Substitutions in an antibody against a mycobacterial polyketide cyclase

The target was the polyketide cyclase / dehydrase and lipid transport protein of Mycobacterium aquaticum.

Target sequence: MIEIGSRKRNLPAPPHVVFHDLVSPRSAGVRSWLHLLDDEVAPDVLERQESGHVVWSSLWPRRVDARITFELRQGGPGGGTDLRWTLTVDEPAPDESLTGHMRKRINTLIHAKLRYTYGQ

Starting Fv, numbered sequentially along each chain: VH: EVQLQQSGPELVRPGASMKISCKASGYDLDDVIINWVKQSHGKNLEWIGLINPYYDWDSYNQKFKGKATLTVDKSSSTAYMELLSLTSEDSAVYYCARREESPDPFVGFRYWGQGTTLTVSS VL: QAVVTQESALTTSPGETVTLTCRSSTGAVDDDDLANWVQEKPDHLFTGLIGGTSNRAPGVPARFSGSLIGDKAALTITGAQTEDEAIYFCALNLENLWVFGGGTKLTVL

Predicted structure:
Amino acid sequence: MIEIGSRKRNLPAPPHVVFHDLVSPRSAGVRSWLHLLDDEVAPDVLERQESGHVVWSSLWPRRVDARITFELRQGGPGGGTDLRWTLTVDEPAPDESLTGHMRKRINTLIHAKLRYTYGQ
Amino acid sequence: EVQLQQSGPELVRPGASMKISCKASGYDLDDVIINWVKQSHGKNLEWIGLINPYYDWDSYNQKFKGKATLTVDKSSSTAYMELLSLTSEDSAVYYCARREESPDPFVGFRYWGQGTTLTVSS
Amino acid sequence: QAVVTQESALTTSPGETVTLTCRSSTGAVDDDDLANWVQEKPDHLFTGLIGGTSNRAPGVPARFSGSLIGDKAALTITGAQTEDEAIYFCALNLENLWVFGGGTKLTVL
């Protein structure tokens, strides 16, 4: 497994709220946020820890080996959750175009769509 | 069509508390996020916080923790902000504001109430 | 404490293009800062124009556009009109704190 992307940003919601959303993502209904593309599939939750660790299976049938690891920590004085996502794949890595797409999709789902449901 | 109606102007003495109301009309607000903003000296805007009814959660600017308390009465579609231990520095115009609720609601301060003028004077 | 800085005042004429800017003390403004532009007209008449850097709200005239220019968020009014005379605030979401700029008074003469 090799890392092909990672990003850390603060989300305004507390860790238990973010954790619940990551283990039970909503693709439809009120405050839905997991809006997948036609070539994407819903992830399975492969690992979870109440201490703020969640692992998703791949969103991409073209790279079923991809894994998305979420690490959650209590935010600093401003509160919320410090969330790091890390994208890993088996060798060989995807080409630059697909790698860029995969990173952008995770950012859109987490740091736009999910973040928006928290009111930011 | 979206309208936010705030309670009227208030003149209060130092040390008092007060509650400003913000009533939405014409639709369901159970899941609508309401922001609160302070305008000082007729110009400077400060974000106070927001309340998110879907998650039963509020978020505050650290500066206003202990000063402001945000609540929602879903049955009346009314948001409230209570201000405590008032001083002359709390004299300002206060607004509620909500975001645009389209598929991609990026305009976070689309609709504003008319404002509530608070004067704290001896 | 983060500070958001705007021009204090700008003067333009009907039909001219004018650009207002919004700078963050914490670094370059990017799309994750969710730049919002709000218009205040006399007697506390506030409305949001743009959010998420460039997304114009429904019903806002097409002459208003938002962008990133260098390290700043920008509001451009292409073909300013006399009714555009107002105070324009930007707001940035910096570490989940909304921070408003000081506002730009736009005069259209």
């Amino acid at each position: 497994m090799i890392e092909i992307g990672s990003r850390k940003r603060n989300l305004p919601a507390p860790p238990h709220v973010v954790f619940h959303d990551l283990v039970s993502p909503r693709s439809a209904g009120v405050r839905s946020w997991l809006h997948l593309l036609d070539d994407e599939v819903a992830p399975d939750v492969l690992e979870r820890q109440e201490s703020g660790h969640v692992v998703w299976s791949s969103l991409w049938p073209r790279r079923v080996d991809a894994r998305i690891t979420f690490e959650l920590r209590q935010g600093g004085p401003g509160g919320g959750t410090d969330l790091r996502w890390t994208l890993t794949v088996d060798e060989p890595a995807p080409d630059e175009s697909l790698t860029g797409h995969m990173r952008k999709r995770i950012n859109t789902l987490i740091h736009a769509k999910l973040r928006y449901t928290y009111g930011q | 069509e979206v309208q936010l109606q705030q309670s009227g102007p208030e003149l209060v003495r130092p040390g008092a508390s007060m509650k400003i109301s913000c009533k939405a009309s014409g639709y369901d607000l159970d899941d609508v996020i309401i922001n609160w903003v302070k305008q000082s000296h007729g110009k400077n805007l400060e974000w106070i916080g927001l309340i998110n009814p879907y998650y039963d959660w509020d978020s505050y600017n650290q500066k206003f923790k202990g000063k402001a308390t945000l609540t929602v009465d879903k049955s009346s579609s009314t948001a409230y902000m209570e201000l405590l231990s008032l001083t002359s520095e709390d004299s300002a115009v206060y607004y509620c504001a909500r975001r645009e609720e389209s598929p991609d609601p990026f305009v976070g301060f689309r609709y504003w109430g008319q404002g509530t003028t608070l004067t704290v004077s001896s | 404490q983060a500070v958001v800085t705007q021009e204090s005042a700008l003067t333009t004429s009907p039909g001219e293009t004018v650009t207002l800017t919004c700078r963050s003390s914490t670094g370059a403004v990017d799309d994750d800062d969710l730049a919002n532009w709000v218009q205040e007209k006399p007697d506390h008449l506030f409305t949001g124009l743009i959010g998420g850097t460039s997304n114009r709200a429904p019903g806002v005239p097409a002459r208003f556009s938002g962008s990133l220019i260098g390290d700043k968020a920008a509001l451009t009014i292409t073909g300013a009109q006399t009714e555009d005379e107002a105070i324009y605030f930007c707001a940035l979401n910096l570490e989940n704190l909304w921070v408003f700029g000081g506002g730009t008074k736009l005069t259209v003469l």

All structures and outcomes here were predicted by computation, and none was measured.

The first trial combined heavy-chain Glu100Pro with light-chain Asn96Pro. Predicted affinity decreased sharply. Glu100 in CDR-H3 had only grazed target Tyr116, whereas Asn96 in CDR-L3 had hydrogen-bonded to target Asn10, rested against Pro12 and bonded to Gln120 through its backbone. The variant could not be placed reliably. Proline restricts a loop and lacks a backbone NH, so either substitution could have been responsible.

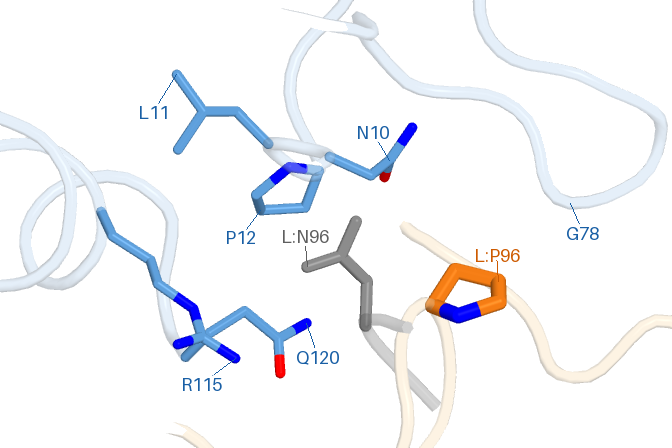
Light-chain Asn96Pro overlaid on the earlier pose near target Asn10, Pro12 and Gln120, with the old side chain gray, the new one orange and target residues blue. Here and below, any dashes link polar atoms that lie close in one sampled model; the discussion ignores those that don't recur across predictions.

Light-chain Leu34Met, in CDR-L1, left predicted affinity essentially unchanged. Leucine had lain against target Arg115, and the longer methionine also reached Tyr116 and Gln120. The extra contact brought no evident benefit, and the starting design remained the baseline.

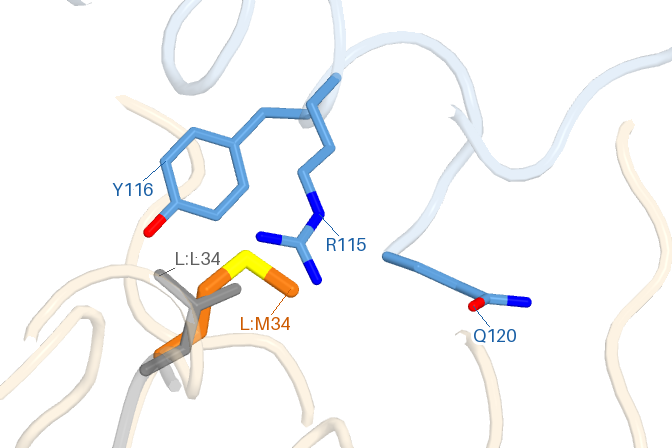
Light-chain Leu34Met beside target Arg115, Tyr116 and Gln120.

Heavy-chain Asn52Gln, in CDR-H2, was predicted to be tolerated, without gain. Both amides hydrogen-bonded to the backbone of target Thr117, so the site apparently had room for another methylene. Nearby, heavy-chain Asp31 traded a backbone hydrogen bond to target Arg31 for a salt bridge. Asparagine was retained.

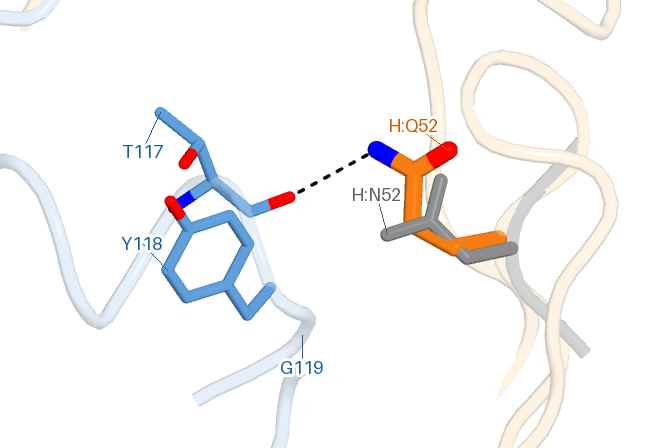
Heavy-chain Asn52Gln beside target Thr117, Tyr118 and Gly119.

The next trial joined heavy-chain Val32Tyr in CDR-H1 with Glu100Met and Pro105Asp in CDR-H3. The modelled interface improved greatly, and this became the baseline. Val32 had brushed target Arg31, Glu100 had brushed target Tyr116, and Pro105 had packed against that tyrosine, yet none of their replacements touched the target consistently. Elsewhere, heavy-chain Asn52 and Trp57 formed hydrogen bonds to the backbone of target Tyr118, while heavy-chain Tyr55 lost its bond to target Asp21. The benefit was probably indirect, perhaps through loop shape, and this trial alone could not apportion it.

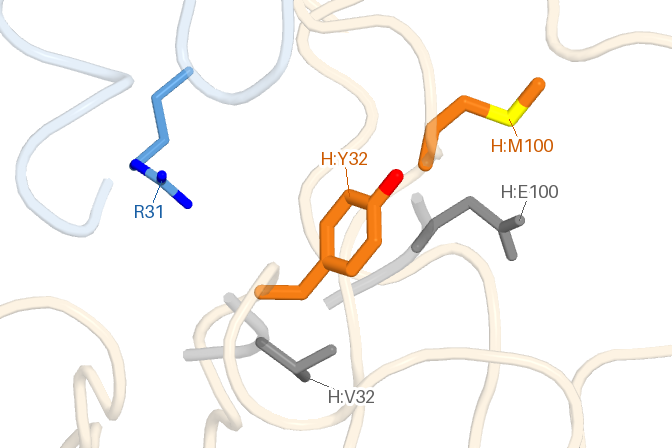
Heavy-chain Val32Tyr and Glu100Met, shown with target Arg31.

Light-chain Leu34Met was then tried on this baseline and gave a much poorer predicted binder. Leucine now sat against target Ala112; methionine kept that contact and added Gln120. However, light-chain Asp30 lost its salt bridge to target Arg7, and light-chain Asp32 its hydrogen bond to target Asn107. A side chain tolerated earlier seemed, in this setting, to unsettle its CDR-L1 neighbours. Leucine stayed.

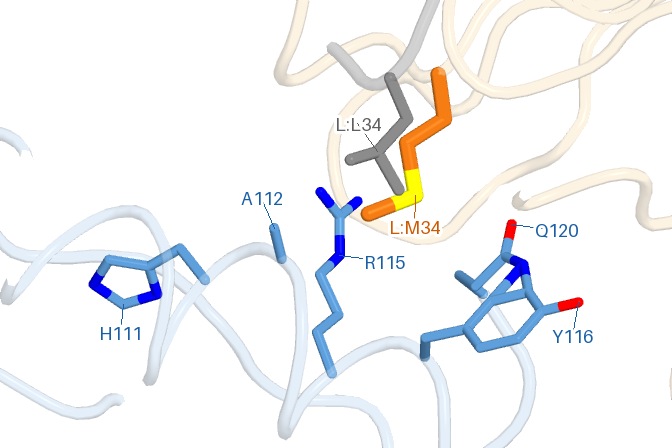
Light-chain Leu34Met near target Ala112, Arg115 and Gln120.

With heavy-chain Met100Glu and light-chain Asn96Ser together, the modelled interface deteriorated severely. Neither methionine nor glutamate at position 100 made a lasting target contact, but the pose shifted. Ser96 still bonded to target Asn10, but left Pro12, Arg115 and Gln120 for Asp82 and the glycine-rich loop around Gly78. Heavy-chain Leu50 also lost its contact with target Gly119, and heavy-chain Arg99 its hydrogen bond to the backbone of target Tyr116. The pair was discarded.

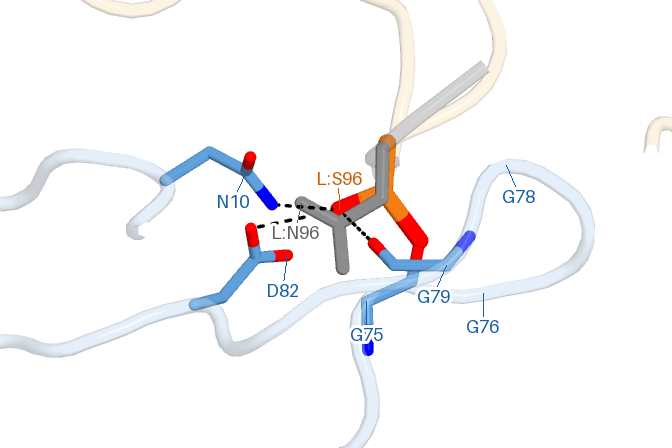
Light-chain Asn96Ser, with the old binder overlaid on the new pose, near target Asn10, Gly78, Gly79 and Asp82.

Pairing heavy-chain Tyr32Val with light-chain Asn96Ser increased predicted affinity, and both were carried forward. Position 32 had no persistent target contact either way. Serine gave up the bond to target Arg115 but preserved those to Asn10 and Gln120, along with the contact on Pro12, so a small hydroxyl could do most of the amide's work. Neither substitution was isolated. Still, the result suggested that Tyr32 was dispensable and that Glu100 had been the likelier liability in the preceding trial.

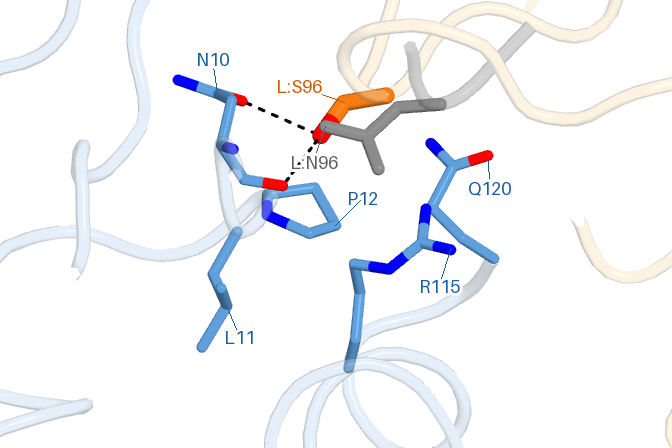
Light-chain Asn96Ser beside target Asn10, Pro12, Arg115 and Gln120.

Heavy-chain Asp105Pro, a reversion, was predicted to be highly damaging. Although the aspartate had no stable target contact, restoring proline left no dependable pose. Contacts did not explain this; proline may have constrained CDR-H3 unfavorably, or the negative charge may have suited the basic target surface. Asp105 was kept, and had probably contributed to the earlier three-substitution gain.

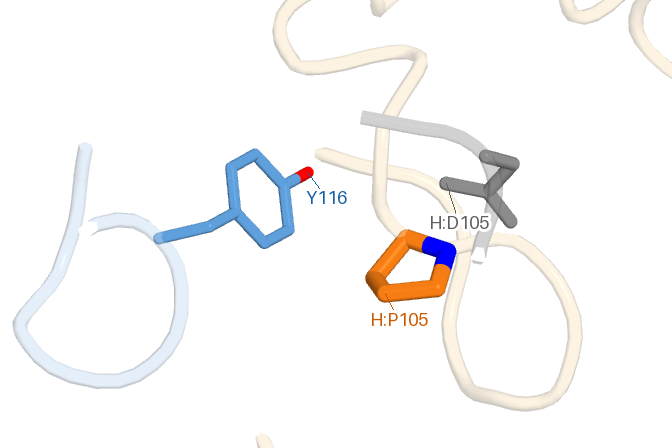
Heavy-chain Asp105Pro overlaid on the earlier pose near target Tyr116.

Heavy-chain Trp57Phe, in CDR-H2, produced a better predicted binder and became the baseline. Tryptophan had covered target Pro12, Ala13 and Pro14 and hydrogen-bonded to the Pro12 backbone. Phenylalanine could not make that bond, but it kept the packing and added Tyr118, suggesting that ring fit mattered more on this nonpolar patch. Heavy-chain Tyr55 also gained a hydrogen bond to target Arg26, and framework residues Gln62 and Lys65 of the same chain reached target Pro77.

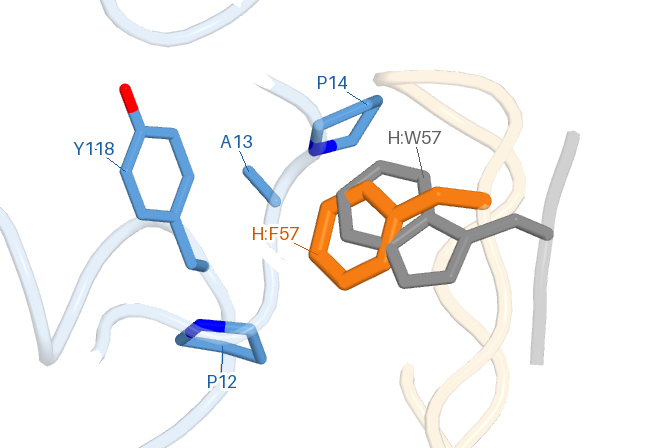
Heavy-chain Trp57Phe against target Pro12, Ala13, Pro14 and Tyr118.

Heavy-chain Asp30Gln with light-chain Asp32Ser was predicted to diminish binding substantially. Asp30 in CDR-H1 had been at the fringe of target Arg31, and glutamine made no regular contact. Asp32 in CDR-L1 had formed a salt bridge with target Arg7 and a hydrogen bond with Asn107. Serine hydrogen-bonded to Arg7 and Arg9 but could not pair charges, and light-chain Asp31 lost its salt bridge to target Lys104. The light-chain substitution was the more plausible cause, though both removed a charge. Neither was kept.

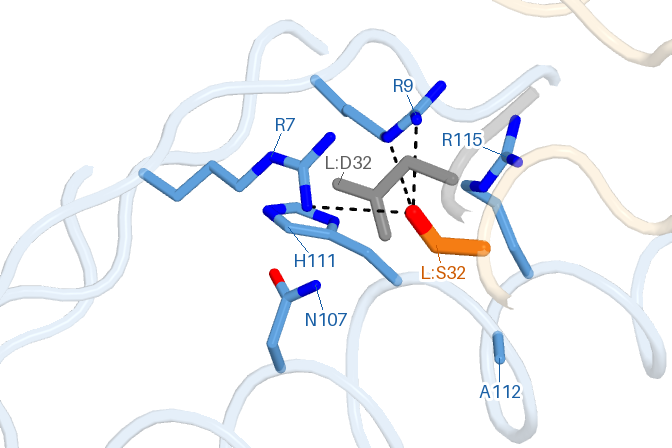
Light-chain Asp32Ser near target Arg7, Arg9, Asn107 and Arg115.

After heavy-chain Arg99Leu and light-chain Ser96Lys, predicted affinity decreased steeply. Leucine in CDR-H3 packed against target Tyr116 and Gly119 but lacked the arginine's hydrogen bond to the Tyr116 backbone. The long lysine gave up serine's bonds to target Asn10 and its contact with Pro12, reaching instead to the backbone of Pro77 through Gly79. Either loss could have mattered, and the baseline stood.

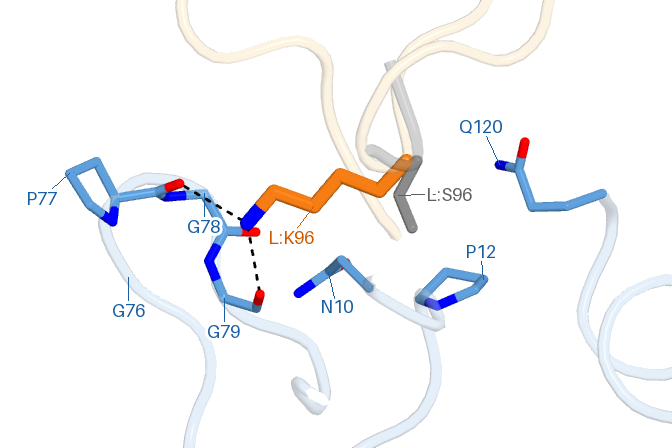
Light-chain Ser96Lys near target Asn10, Pro12 and the loop from Gly76 to Gly79.

Heavy-chain Pro103Glu, in CDR-H3, made a far poorer predicted binder. Proline had packed against target His35, whereas glutamate only skimmed His35, Lys113 and Tyr116, forming no salt bridge with the lysine. Heavy-chain Phe106 also lost its packing on target Lys113. The rigid ring probably helped position this loop, and it was retained.

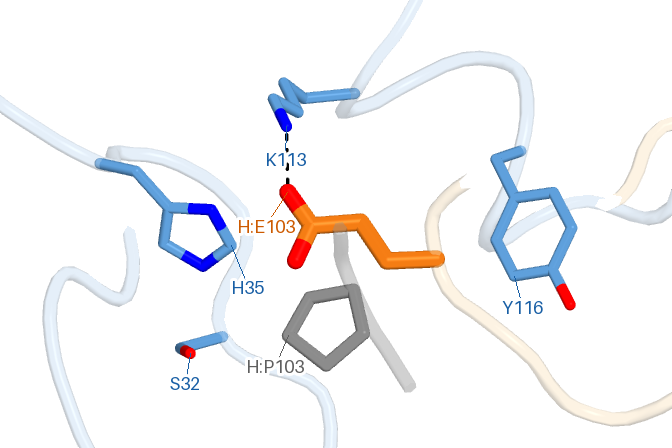
Heavy-chain Pro103Glu near target His35, Lys113 and Tyr116.

Heavy-chain Tyr55Asp and Phe57Asp, both in CDR-H2, were together predicted to be severely damaging. Tyr55 had packed against target Val17, Asp21, Thr117 and Tyr118 and hydrogen-bonded to Arg26, while Phe57 covered the adjoining proline-rich patch. No reliable pose remained. Short, charged side chains presumably could not cover this largely nonpolar surface, and Asp55 might have been repelled by target Asp21. Both rings stayed.

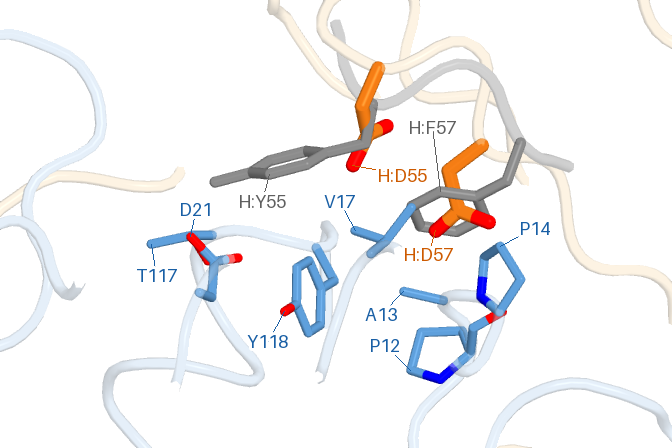
Heavy-chain Tyr55Asp and Phe57Asp overlaid on the earlier pose near target Pro12, Pro14, Val17, Asp21 and Tyr118.

Light-chain Asn93Leu, in CDR-L3, caused the modelled interface to deteriorate markedly. Asparagine had hydrogen-bonded to target Arg115 and Gln120 and, through its backbone, to Arg9. Leucine, similar in size but nonpolar, merely leaned against Gln120. The site appeared to need a polar partner, and the substitution was dropped.

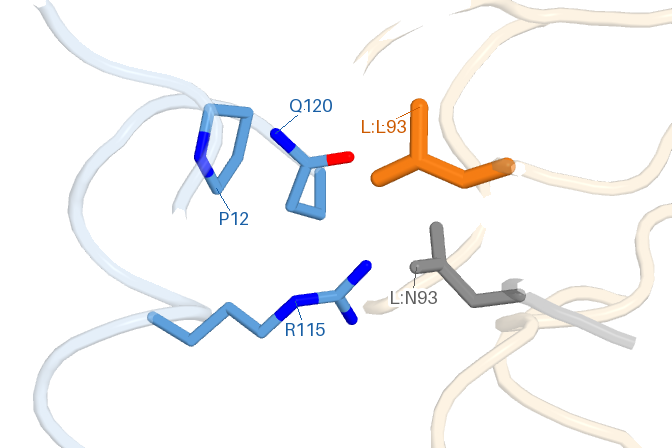
Light-chain Asn93Leu near target Pro12, Arg115 and Gln120.

The best design was the baseline established by Trp57Phe, a far better predicted binder than the start, with a confidently modelled interface. It carried heavy-chain Trp57Phe, Glu100Met and Pro105Asp and light-chain Asn96Ser.

Final sequence: VH: EVQLQQSGPELVRPGASMKISCKASGYDLDDVIINWVKQSHGKNLEWIGLINPYYDFDSYNQKFKGKATLTVDKSSSTAYMELLSLTSEDSAVYYCARRMESPDDFVGFRYWGQGTTLTVSS VL: QAVVTQESALTTSPGETVTLTCRSSTGAVDDDDLANWVQEKPDHLFTGLIGGTSNRAPGVPARFSGSLIGDKAALTITGAQTEDEAIYFCALNLESLWVFGGGTKLTVL

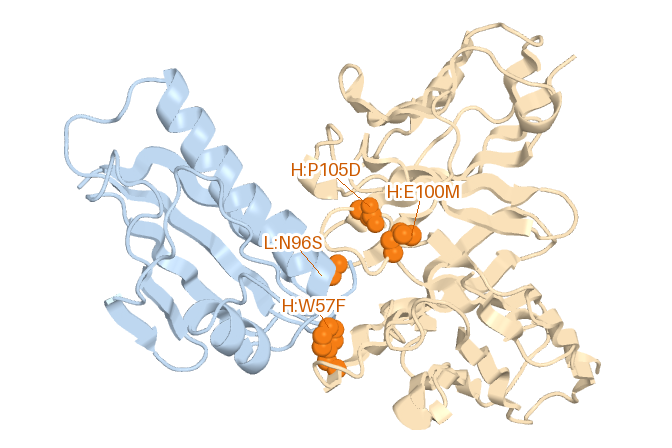
The final complex, with the target pale blue, the binder pale orange and side chains differing from the start as orange spheres.

For this target, the predictions favor aromatic rings at heavy-chain 55 and 57, with phenylalanine preferred to tryptophan at 57, over the patch running from target Pro12 and Val17 to Tyr118. They favor an acidic CDR-L1, with light-chain Asp30 through Asp33 facing target Arg7, Arg9 and Lys104, and leucine at light-chain 34. Compact polar residues in CDR-L3, Asn93 and Ser96, suit target Asn10, Arg115 and Gln120. In CDR-H3, the favored design keeps Arg99 against target Tyr116, Pro103 against His35, and Asp104 and Phe106 against Lys113, supported by Asp105 and probably Met100, whose side chains seem to act indirectly. The predictions argue against proline at heavy-chain 105, glutamate at heavy-chain 103, charges in place of the aromatic pair and a nonpolar residue at light-chain 93. On weaker evidence from paired substitutions, they also disfavor neutralizing light-chain Asp32 or placing lysine at light-chain 96.